A Helical Minibinder Against (5-Formylfuran-3-yl)methyl Phosphate Synthase

The binder covered a largely helical surface of (5-formylfuran-3-yl)methyl phosphate synthase from Pseudomonadota. Leucines and small alanines lined this patch, with arginine, glutamate and asparagine side chains around them. All structures described here were computed, and the effect of each mutation was judged from how a predicted interface was rated, with nothing measured.

The target had the sequence MIDNLKGRRPAFLASVTSAAEASLVLAGGAGVIDCKDPSAGALGALPEAVVREIVEAVSGRLPVSATVGDLPPQPSALVEAVEHMAATGVEIVKVGFFGDDDARPAISALGKAKLGRARLVAVLMADQAPDFDLIPHFAANGFAGVMLDTANKAAGRLPTVLPASELSKFVLLARKSGLMSGLAGSLRLEDIAPLASLGSDVLGFRGALCETGRSSKLDPARVAAVRLEINRVQTIETAREKSVA

The starting binder, 94 residues long, was SEERYRRRALRTISEYVSSEDTRVSKRGLLALGKAYFGALVGGLEEAIEALREAIAILDELAAAGEATESDRRARQILQELLDSYIELRAERDQ

Predicted complex (target, then binder):
Amino acid sequence: MIDNLKGRRPAFLASVTSAAEASLVLAGGAGVIDCKDPSAGALGALPEAVVREIVEAVSGRLPVSATVGDLPPQPSALVEAVEHMAATGVEIVKVGFFGDDDARPAISALGKAKLGRARLVAVLMADQAPDFDLIPHFAANGFAGVMLDTANKAAGRLPTVLPASELSKFVLLARKSGLMSGLAGSLRLEDIAPLASLGSDVLGFRGALCETGRSSKLDPARVAAVRLEINRVQTIETAREKSVA
Amino acid sequence: SEERYRRRALRTISEYVSSEDTRVSKRGLLALGKAYFGALVGGLEEAIEALREAIAILDELAAAGEATESDRRARQILQELLDSYIELRAERDQ
């Protein structure tokens, strides 16, 4: 994702379930297209055939990422899942780290995975006491980035789960490690400006783009509203960066 | 041509939302998003319909006493875009 970002932060990441949805958000101004099944968990995996259809539909115009599911922290299972998803042709494979288990063996194994051109992005769960000490370990094992998301979608949005000071620490630690930082977790339109001010590279959306909830159809007007607000905050952040330089 | 009108509509809406003093309401931003998407992906008829729907949302806000000054200006901007699209259609259709 860092290699494909055009320098204006934050990038608009849109989670989609089909090639038709991918075409809609591409036309609507997304900066990253994310393959994720909202009915199959927090980071639900789409079938590989569907991911290939999305990759073909996007045809290199935007970075495509895909999640591998809400998997247990077993090194061999995670390596197998990321290698299969990388074979679909996505640029980014997103791997969730759930619960309290020691993630370091899995991170080391993932660093040896055969991913071709694909890069790994780690996802920590904001509502599961995420261990930010893992961030340097992701970097040491060749991950391209780290994101926060929520495991339990029913209870809260990212800003209600973690305070702004913790979100700011996350973004700073990712940057110090040379990693792309992303923020997601039931984000709403009104969360864009406060979260953009923290300096994350990516903001991720699904439910805010949908008619009635994360499992419903995309609403083109909502996609465009998010795009318009993202463009507005990108303008503000670019101006802030230039006034410092 | 339709492409020139499309580019103007997209630029006008995006620049308005990005201006430093603009603070449209949440529903106002959704209305602008509707107009924006219609211009972005639609032909002439789709753009006109999207503009009418967006203006209707802004009119509902005004009638409810909930429109901000930025919402009222958004409505004015969308009306001007709609008027120019209607003129384009009339030229095409006779």
């Amino acid at each position: 994702m860092i290699d494909n970002l055009k320098g204006r932060r934050p990038a608009f990441l849109a989670s989609v379930t089909s090639a038709a949805e991918a075409s809609l958000v591409l036309a609507g101004g997304a900066g990253v297209i994310d393959c994720k099944d909202p009915s199959a968990g927090a980071l639900g995996a789409l079938p590989e055939a569907v991911v290939r259809e999305i990759v073909e539909a996007v045809s290199g115009r935007l970075p495509v990422s895909a999640t591998v599911g809400d998997l247990p922290p077993q090194p061999s299972a995670l390596v197998e899942a990321v290698e299969h998803m990388a074979a679909t042709g996505v640029e980014i494979v997103k791997v969730g780290f759930f619960g309290d288990d020691d993630a370091r063996p899995a991170i080391s194994a993932l660093g040896k995975a055969k991913l071709g051109r694909a890069r790994l992005v780690a996802v920590l769960m904001a509502d599961q006491a995420p261990d930010f000490d893992l961030i340097p370990h992701f970097a040491a094992n060749g991950f391209a980035g780290v994101m926060l998301d929520t495991a339990n979608k029913a209870a809260g949005r990212l800003p209600t789960v973690l305070p702004a000071s913790e979100l700011s620490k996350f973004v700073l630690l990712a940057r110090k490690s040379g990693l792309m930082s992303g923020l997601a977790g039931s984000l709403r339109l009104e969360d864009i400006a406060p979260l953009a001010s923290l300096g994350s590279d990516v903001l991720g959306f699904r439910g805010a783009l949908c008619e009635t909830g994360r499992s419903s159809k995309l609403d083109p007007a909502r996609v465009a509203a998010v795009r318009l607000e993202i463009n507005r905050v990108q303008t503000i952040e670019t101006a802030r960066e230039k006034s410092v330089a | 041509s339709e492409e020139r009108y499309r580019r103007r509509a997209l630029r006008t809406i995006s620049e308005y939302v990005s201006s430093e003093d603009t603070r449209v309401s949440k529903r106002g931003l959704l209305a602008l998003g509707k107009a924006y998407f219609g211009a972005l992906v639609g032909g002439l008829e789709e753009a006109i319909e999207a503009l009418r729907e967006a203006i209707a949302i802004l009119d509902e806000l005004a009638a409810a006493g909930e429109a901000t000054e930025s919402d009222r200006r958004a409505r004015q901007i969308l009306q001007e875009l709609l008027d120019s699209y209607i003129e384009l259609r009339a030229e095409r259709d006779q």

The binder met the target with its first two helices and the loop between them. On helix 1, I13 and V17 rested against target L228, while S14 and S18 formed hydrogen bonds to target N231. On helix 2, K26 made a salt bridge with target E190, and L29, L30, Y36, F37 and L40 lay along the target surface, with Y36 also hydrogen bonded to target R227. Each mutant was made from the best design so far, called the incumbent, and compared with it.

The first mutant, G33L, replaced a helix 2 glycine that lightly brushed target A221, A224, A225 and L228. It was predicted to bind much more weakly, and no reliable placement on the target emerged. Having no side chain, glycine lets a helix approach another surface very closely. A leucine probably found no room against the target's alanines and held the helices apart.

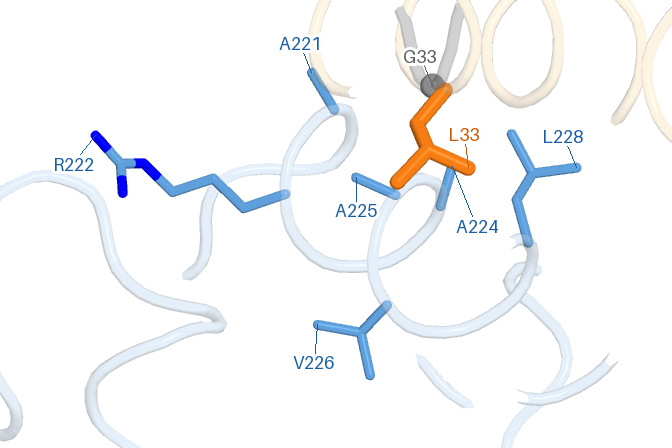
G33L laid onto the earlier design's pose near target A221, A224, A225 and L228, with the old residue in gray, the new in orange and the target's residues in blue. The close-ups each come from a single predicted structure, whose polar contacts are dashed; the text follows the consensus of the predictions, so the two can differ.

S14Y put a tyrosine in place of the helix 1 serine that hydrogen bonded to target N231. The mutant ranked worse, and its position on the target was uncertain. Tyrosine also has a hydroxyl, but carries it at the far end of a large ring, where it was unlikely to reproduce the serine's short-range bond.

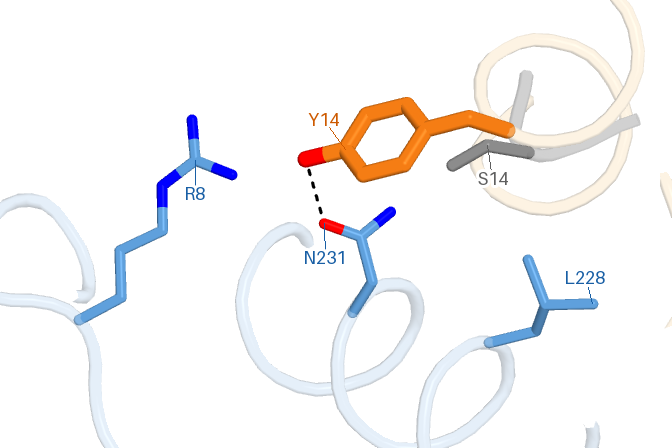
S14Y with target R8, L228 and N231.

Binder L32, on helix 2, made only glancing contact with target L228, and L32I exchanged it for its isomer. The change was computed to be strongly unfavorable, leaving no dependable model of the complex. So faint a contact hardly explained this. Isoleucine branches next to the backbone and suits helices less well than leucine, so it may have disturbed the binder's own packing.

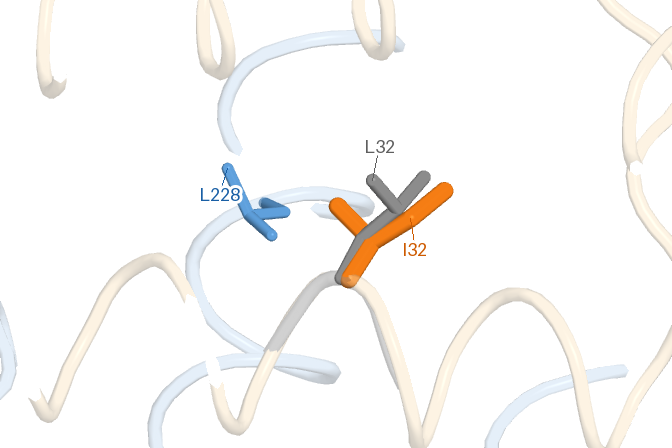
L32I laid onto the earlier design's pose, beside target L228.

R7E reversed the charge of a helix 1 residue that had no persistent contact with the target. This mutant was predicted to bind much more tightly and became the incumbent. The glutamate made no lasting contact either, so direct interactions did not account for the gain. R7 had belonged to a run of arginines, and an acid there may have eased repulsion within the helix or made the binder more compatible with the arginines of the target site.

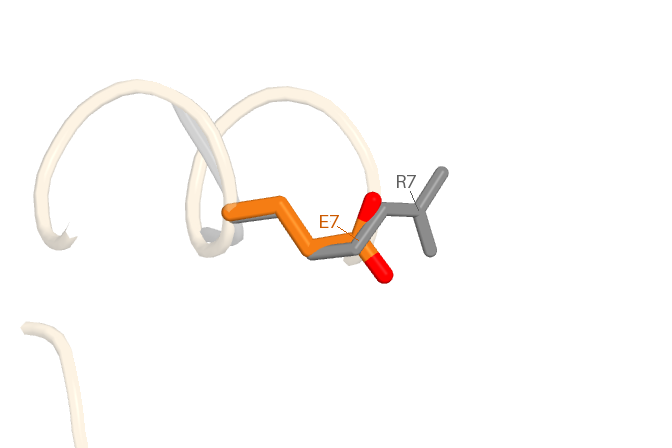
R7E, with no target residue near enough to be drawn.

On the R7E background, F37Q replaced a helix 2 phenylalanine that lay against target L24, G28, P220 and A224. The mutant ranked better and took over as incumbent, so subsequent mutants carried R7E+F37Q. Of the ring's partners, the glutamine kept only P220. Fewer contacts would not by themselves explain an improvement, but a slimmer, flexible, polar side chain may have let the rest of the helix settle more comfortably.

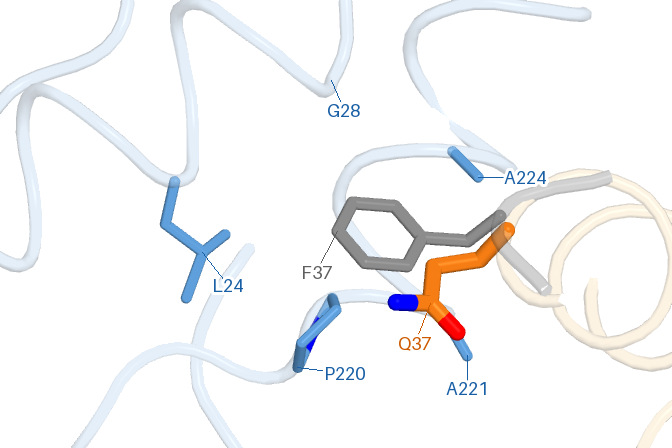
F37Q with target L24, G28, P220, A221 and A224.

L44I altered a helix 3 leucine that did not regularly touch the target. Predicted binding became far weaker. The isoleucine also stayed clear of the target, and the contacts offered no explanation. One possibility was that leucine's shape helped support the fold behind the binding helices.

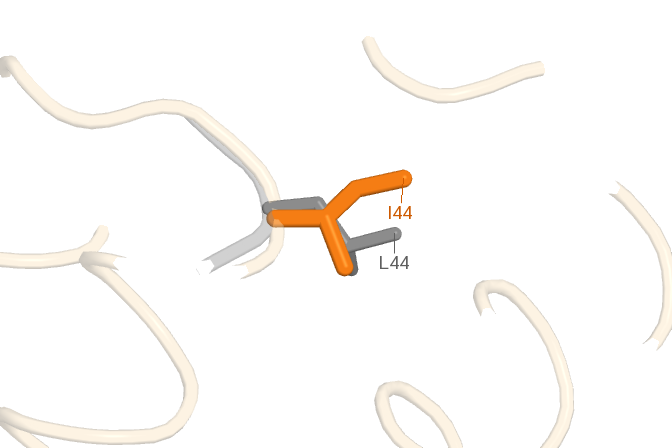
L44I, with no target residue close enough to appear.

L32F returned to the helix 2 leucine that grazed target L228, this time with an aromatic ring. It ranked far below the incumbent. The phenylalanine still only grazed L228, while binder S18 lost its hydrogen bond to target N231 and binder L29 lost its contact with L228. Since both an isomer and a larger residue had fared poorly here, leucine's particular shape probably helped keep the neighboring interface residues in position.

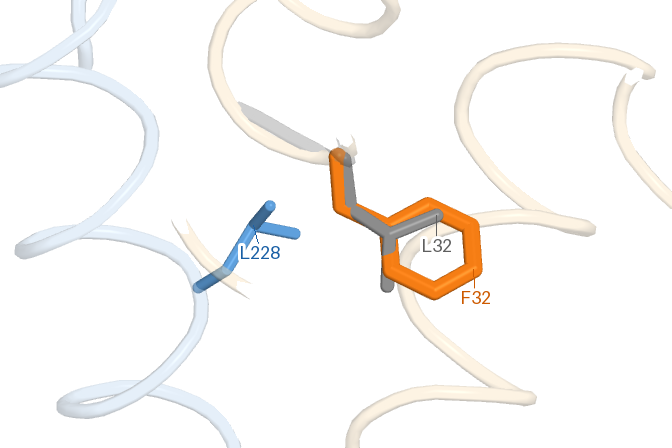
L32F beside target L228.

In the loop, binder R23 sat close to target R232, a pairing of like charges. R23D made the binder residue negative, and the mutation was computed to be unfavorable. The aspartate formed no steady interaction with the target, so no salt bridge replaced the apparent repulsion. It may have been too short to reach R232, or may have been repelled by the target's nearby E229. A like-charge pair in a model was evidently not enough reason to reverse a charge.

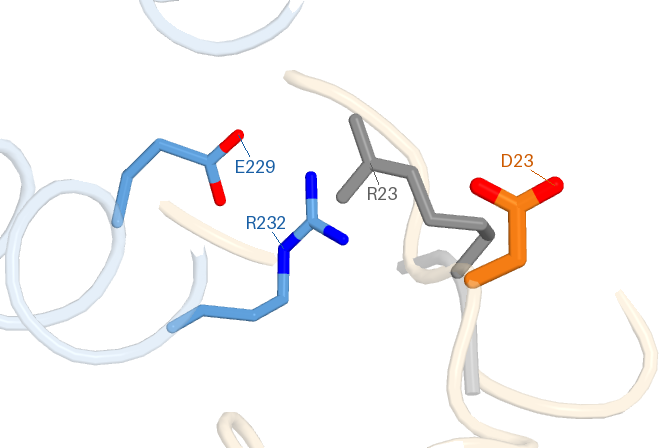
R23D with target E229 and R232.

Binder L30, on helix 2, had touched target R222 in the starting design but rested against target L189 in the incumbent. L30Q gave it a polar side chain of similar size, and the mutant was predicted to bind far more weakly. The glutamine merely skimmed L189 and A225. The likely cost was the loss of a leucine-to-leucine contact, for which an amide is a poor substitute.

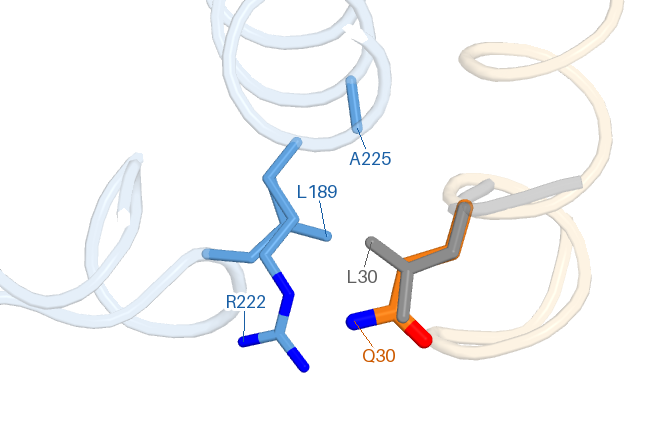
L30Q with target L189, R222 and A225.

S18T added a methyl group to the helix 1 serine that hydrogen bonded to target N231 and lay against target R232. The result was a much worse ranking. The threonine leaned on target T235 instead, and the bonds to N231 disappeared from both this position and binder S14. Although the hydroxyl was retained, the added branch apparently shifted helix 1 enough to spoil the bonding geometry.

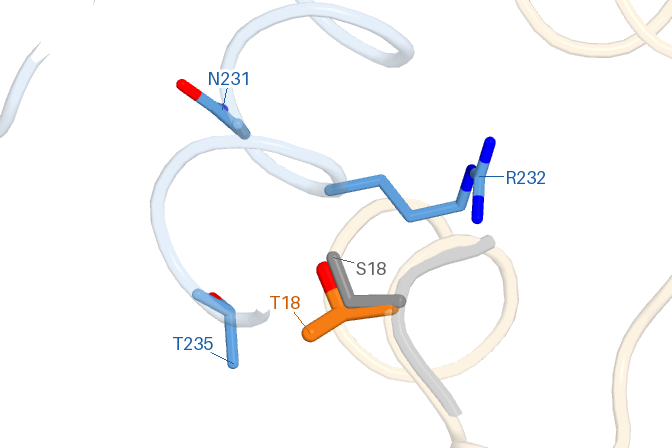
S18T with target N231, R232 and T235.

Binder L29 reached from helix 2 to target L189, L228 and E229, and L29A cut it back to a methyl group. This was computed to be highly unfavorable, and the mutant could not be placed on the target with confidence. Alanine suits a helix well, so the more plausible cause was the gap left between the two target leucines.

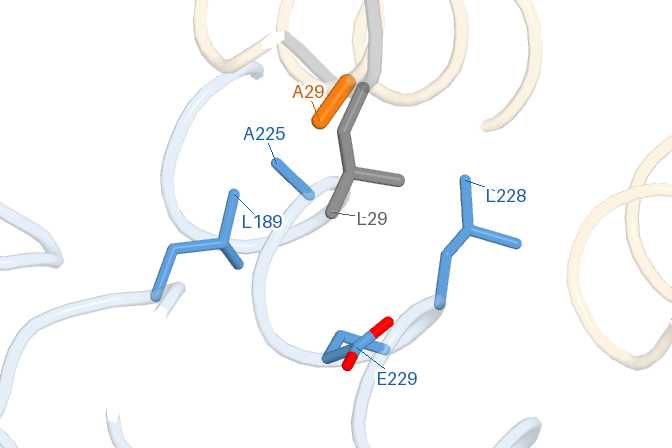
L29A with target L189, A225, L228 and E229.

K26R exchanged one positive side chain for another at the helix 2 salt bridge with target E190. The mutant ranked much worse than the incumbent. The arginine made only slight contact with L189 and E190, and the salt bridge was gone. Charge alone thus seemed insufficient, and the broad, flat guanidinium group probably could not sit where lysine's compact amine had.

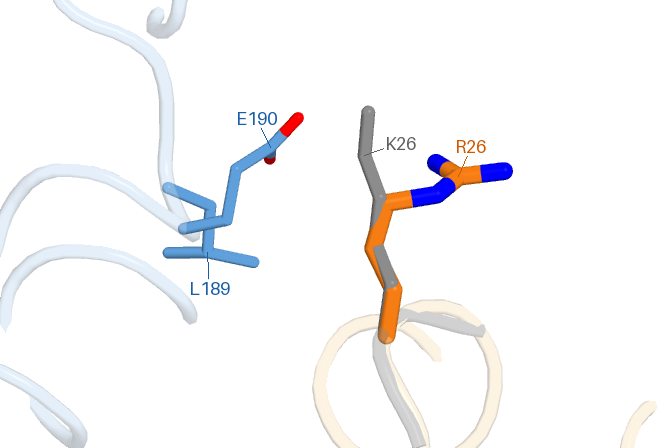
K26R with target L189 and E190.

With L29M, the leucine that met target L189, L228 and E229 became a longer, unbranched methionine. Much weaker binding was predicted. The methionine kept those partners and added A225, while binder L30 moved from target L189 to A221. A wider set of contacts had not meant a better fit. Taken with L29A, the result suggested that the site needed leucine's size and branched shape to keep helix 2 properly seated.

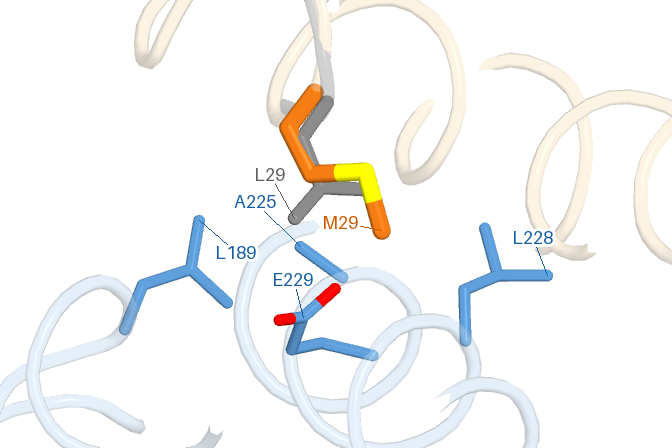
L29M with target L189, A225, L228 and E229.

S18L placed a hydrophobic residue at the serine that bonded to target N231 and touched R232. The change was computed to be very unfavorable. The leucine lay against R232 and T235 but could not hydrogen bond through its side chain, and binder S14 again lost its bond to N231. Both replacements of S18 had been larger than serine and had undone the same bonds, which implied that a small hydroxyl side chain let helix 1 approach N231 closely.

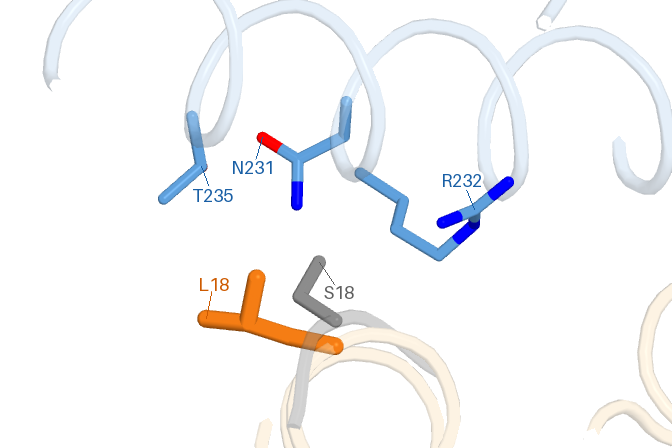
S18L with target N231, R232 and T235.

V17D introduced a negative charge on helix 1, where valine had nestled against target L228 and R232. The mutant ranked far worse, and the prediction gave no trustworthy binding arrangement. An aspartate might in principle have paired with R232, but it would also have pressed a charge against L228. Stripping water from that charge and losing the nonpolar contact probably outweighed any attraction.

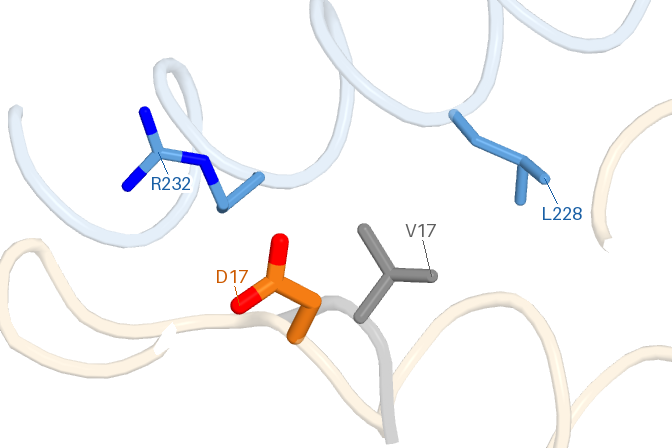
V17D with target L228 and R232.

K26A shortened the lysine that paired with target E190 and removed its charge. This mutant was predicted to bind much more weakly. The alanine still touched E190 but could form no salt bridge. Arginine and alanine had each lost that interaction and each ranked far lower, which pointed to the lysine's ion pair as an important anchor.

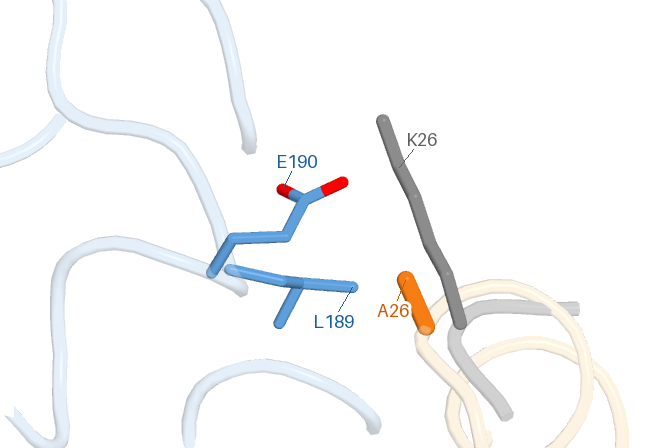
K26A with target L189 and E190.

The best design overall was R7E+F37Q, which had a confidently modelled interface and was predicted to bind far more tightly than the starting binder. Its sequence was SEERYRERALRTISEYVSSEDTRVSKRGLLALGKAYQGALVGGLEEAIEALREAIAILDELAAAGEATESDRRARQILQELLDSYIELRAERDQ

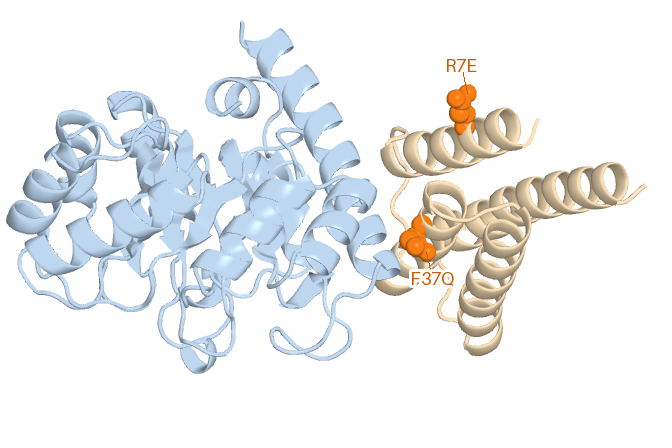
The final complex, with the target in pale blue, the binder in pale orange and the side chains that differ from the start as orange spheres.

The predictions favored a closely fitted nonpolar center with precise polar contacts around it. In the center, the target's L189 and L228 were best met by binder leucines at 29 and 30 and valine at 17, with glycine at 33 leaving room for the target's alanines. Binder I13 and Y36 also rested on L228, and Y36 bonded to target R227, though neither was varied. Around this center, the models preferred small serines at binder positions 14 and 18 for target N231, lysine at 26 for target E190, and glutamine over phenylalanine at 37 beside target P220. With little or no direct contact, glutamate at 7 and leucines at 32 and 44 were also preferred, as was arginine over aspartate at 23.

The changes to avoid, by these predictions, were added bulk at binder positions 14, 18 and 33, charged or polar groups at 17 and 30, and truncation at 26 and 29. Even seemingly conservative exchanges, such as leucine to isoleucine or methionine, serine to threonine and lysine to arginine, were computed to be costly, suggesting that side-chain shape mattered here as much as chemical class.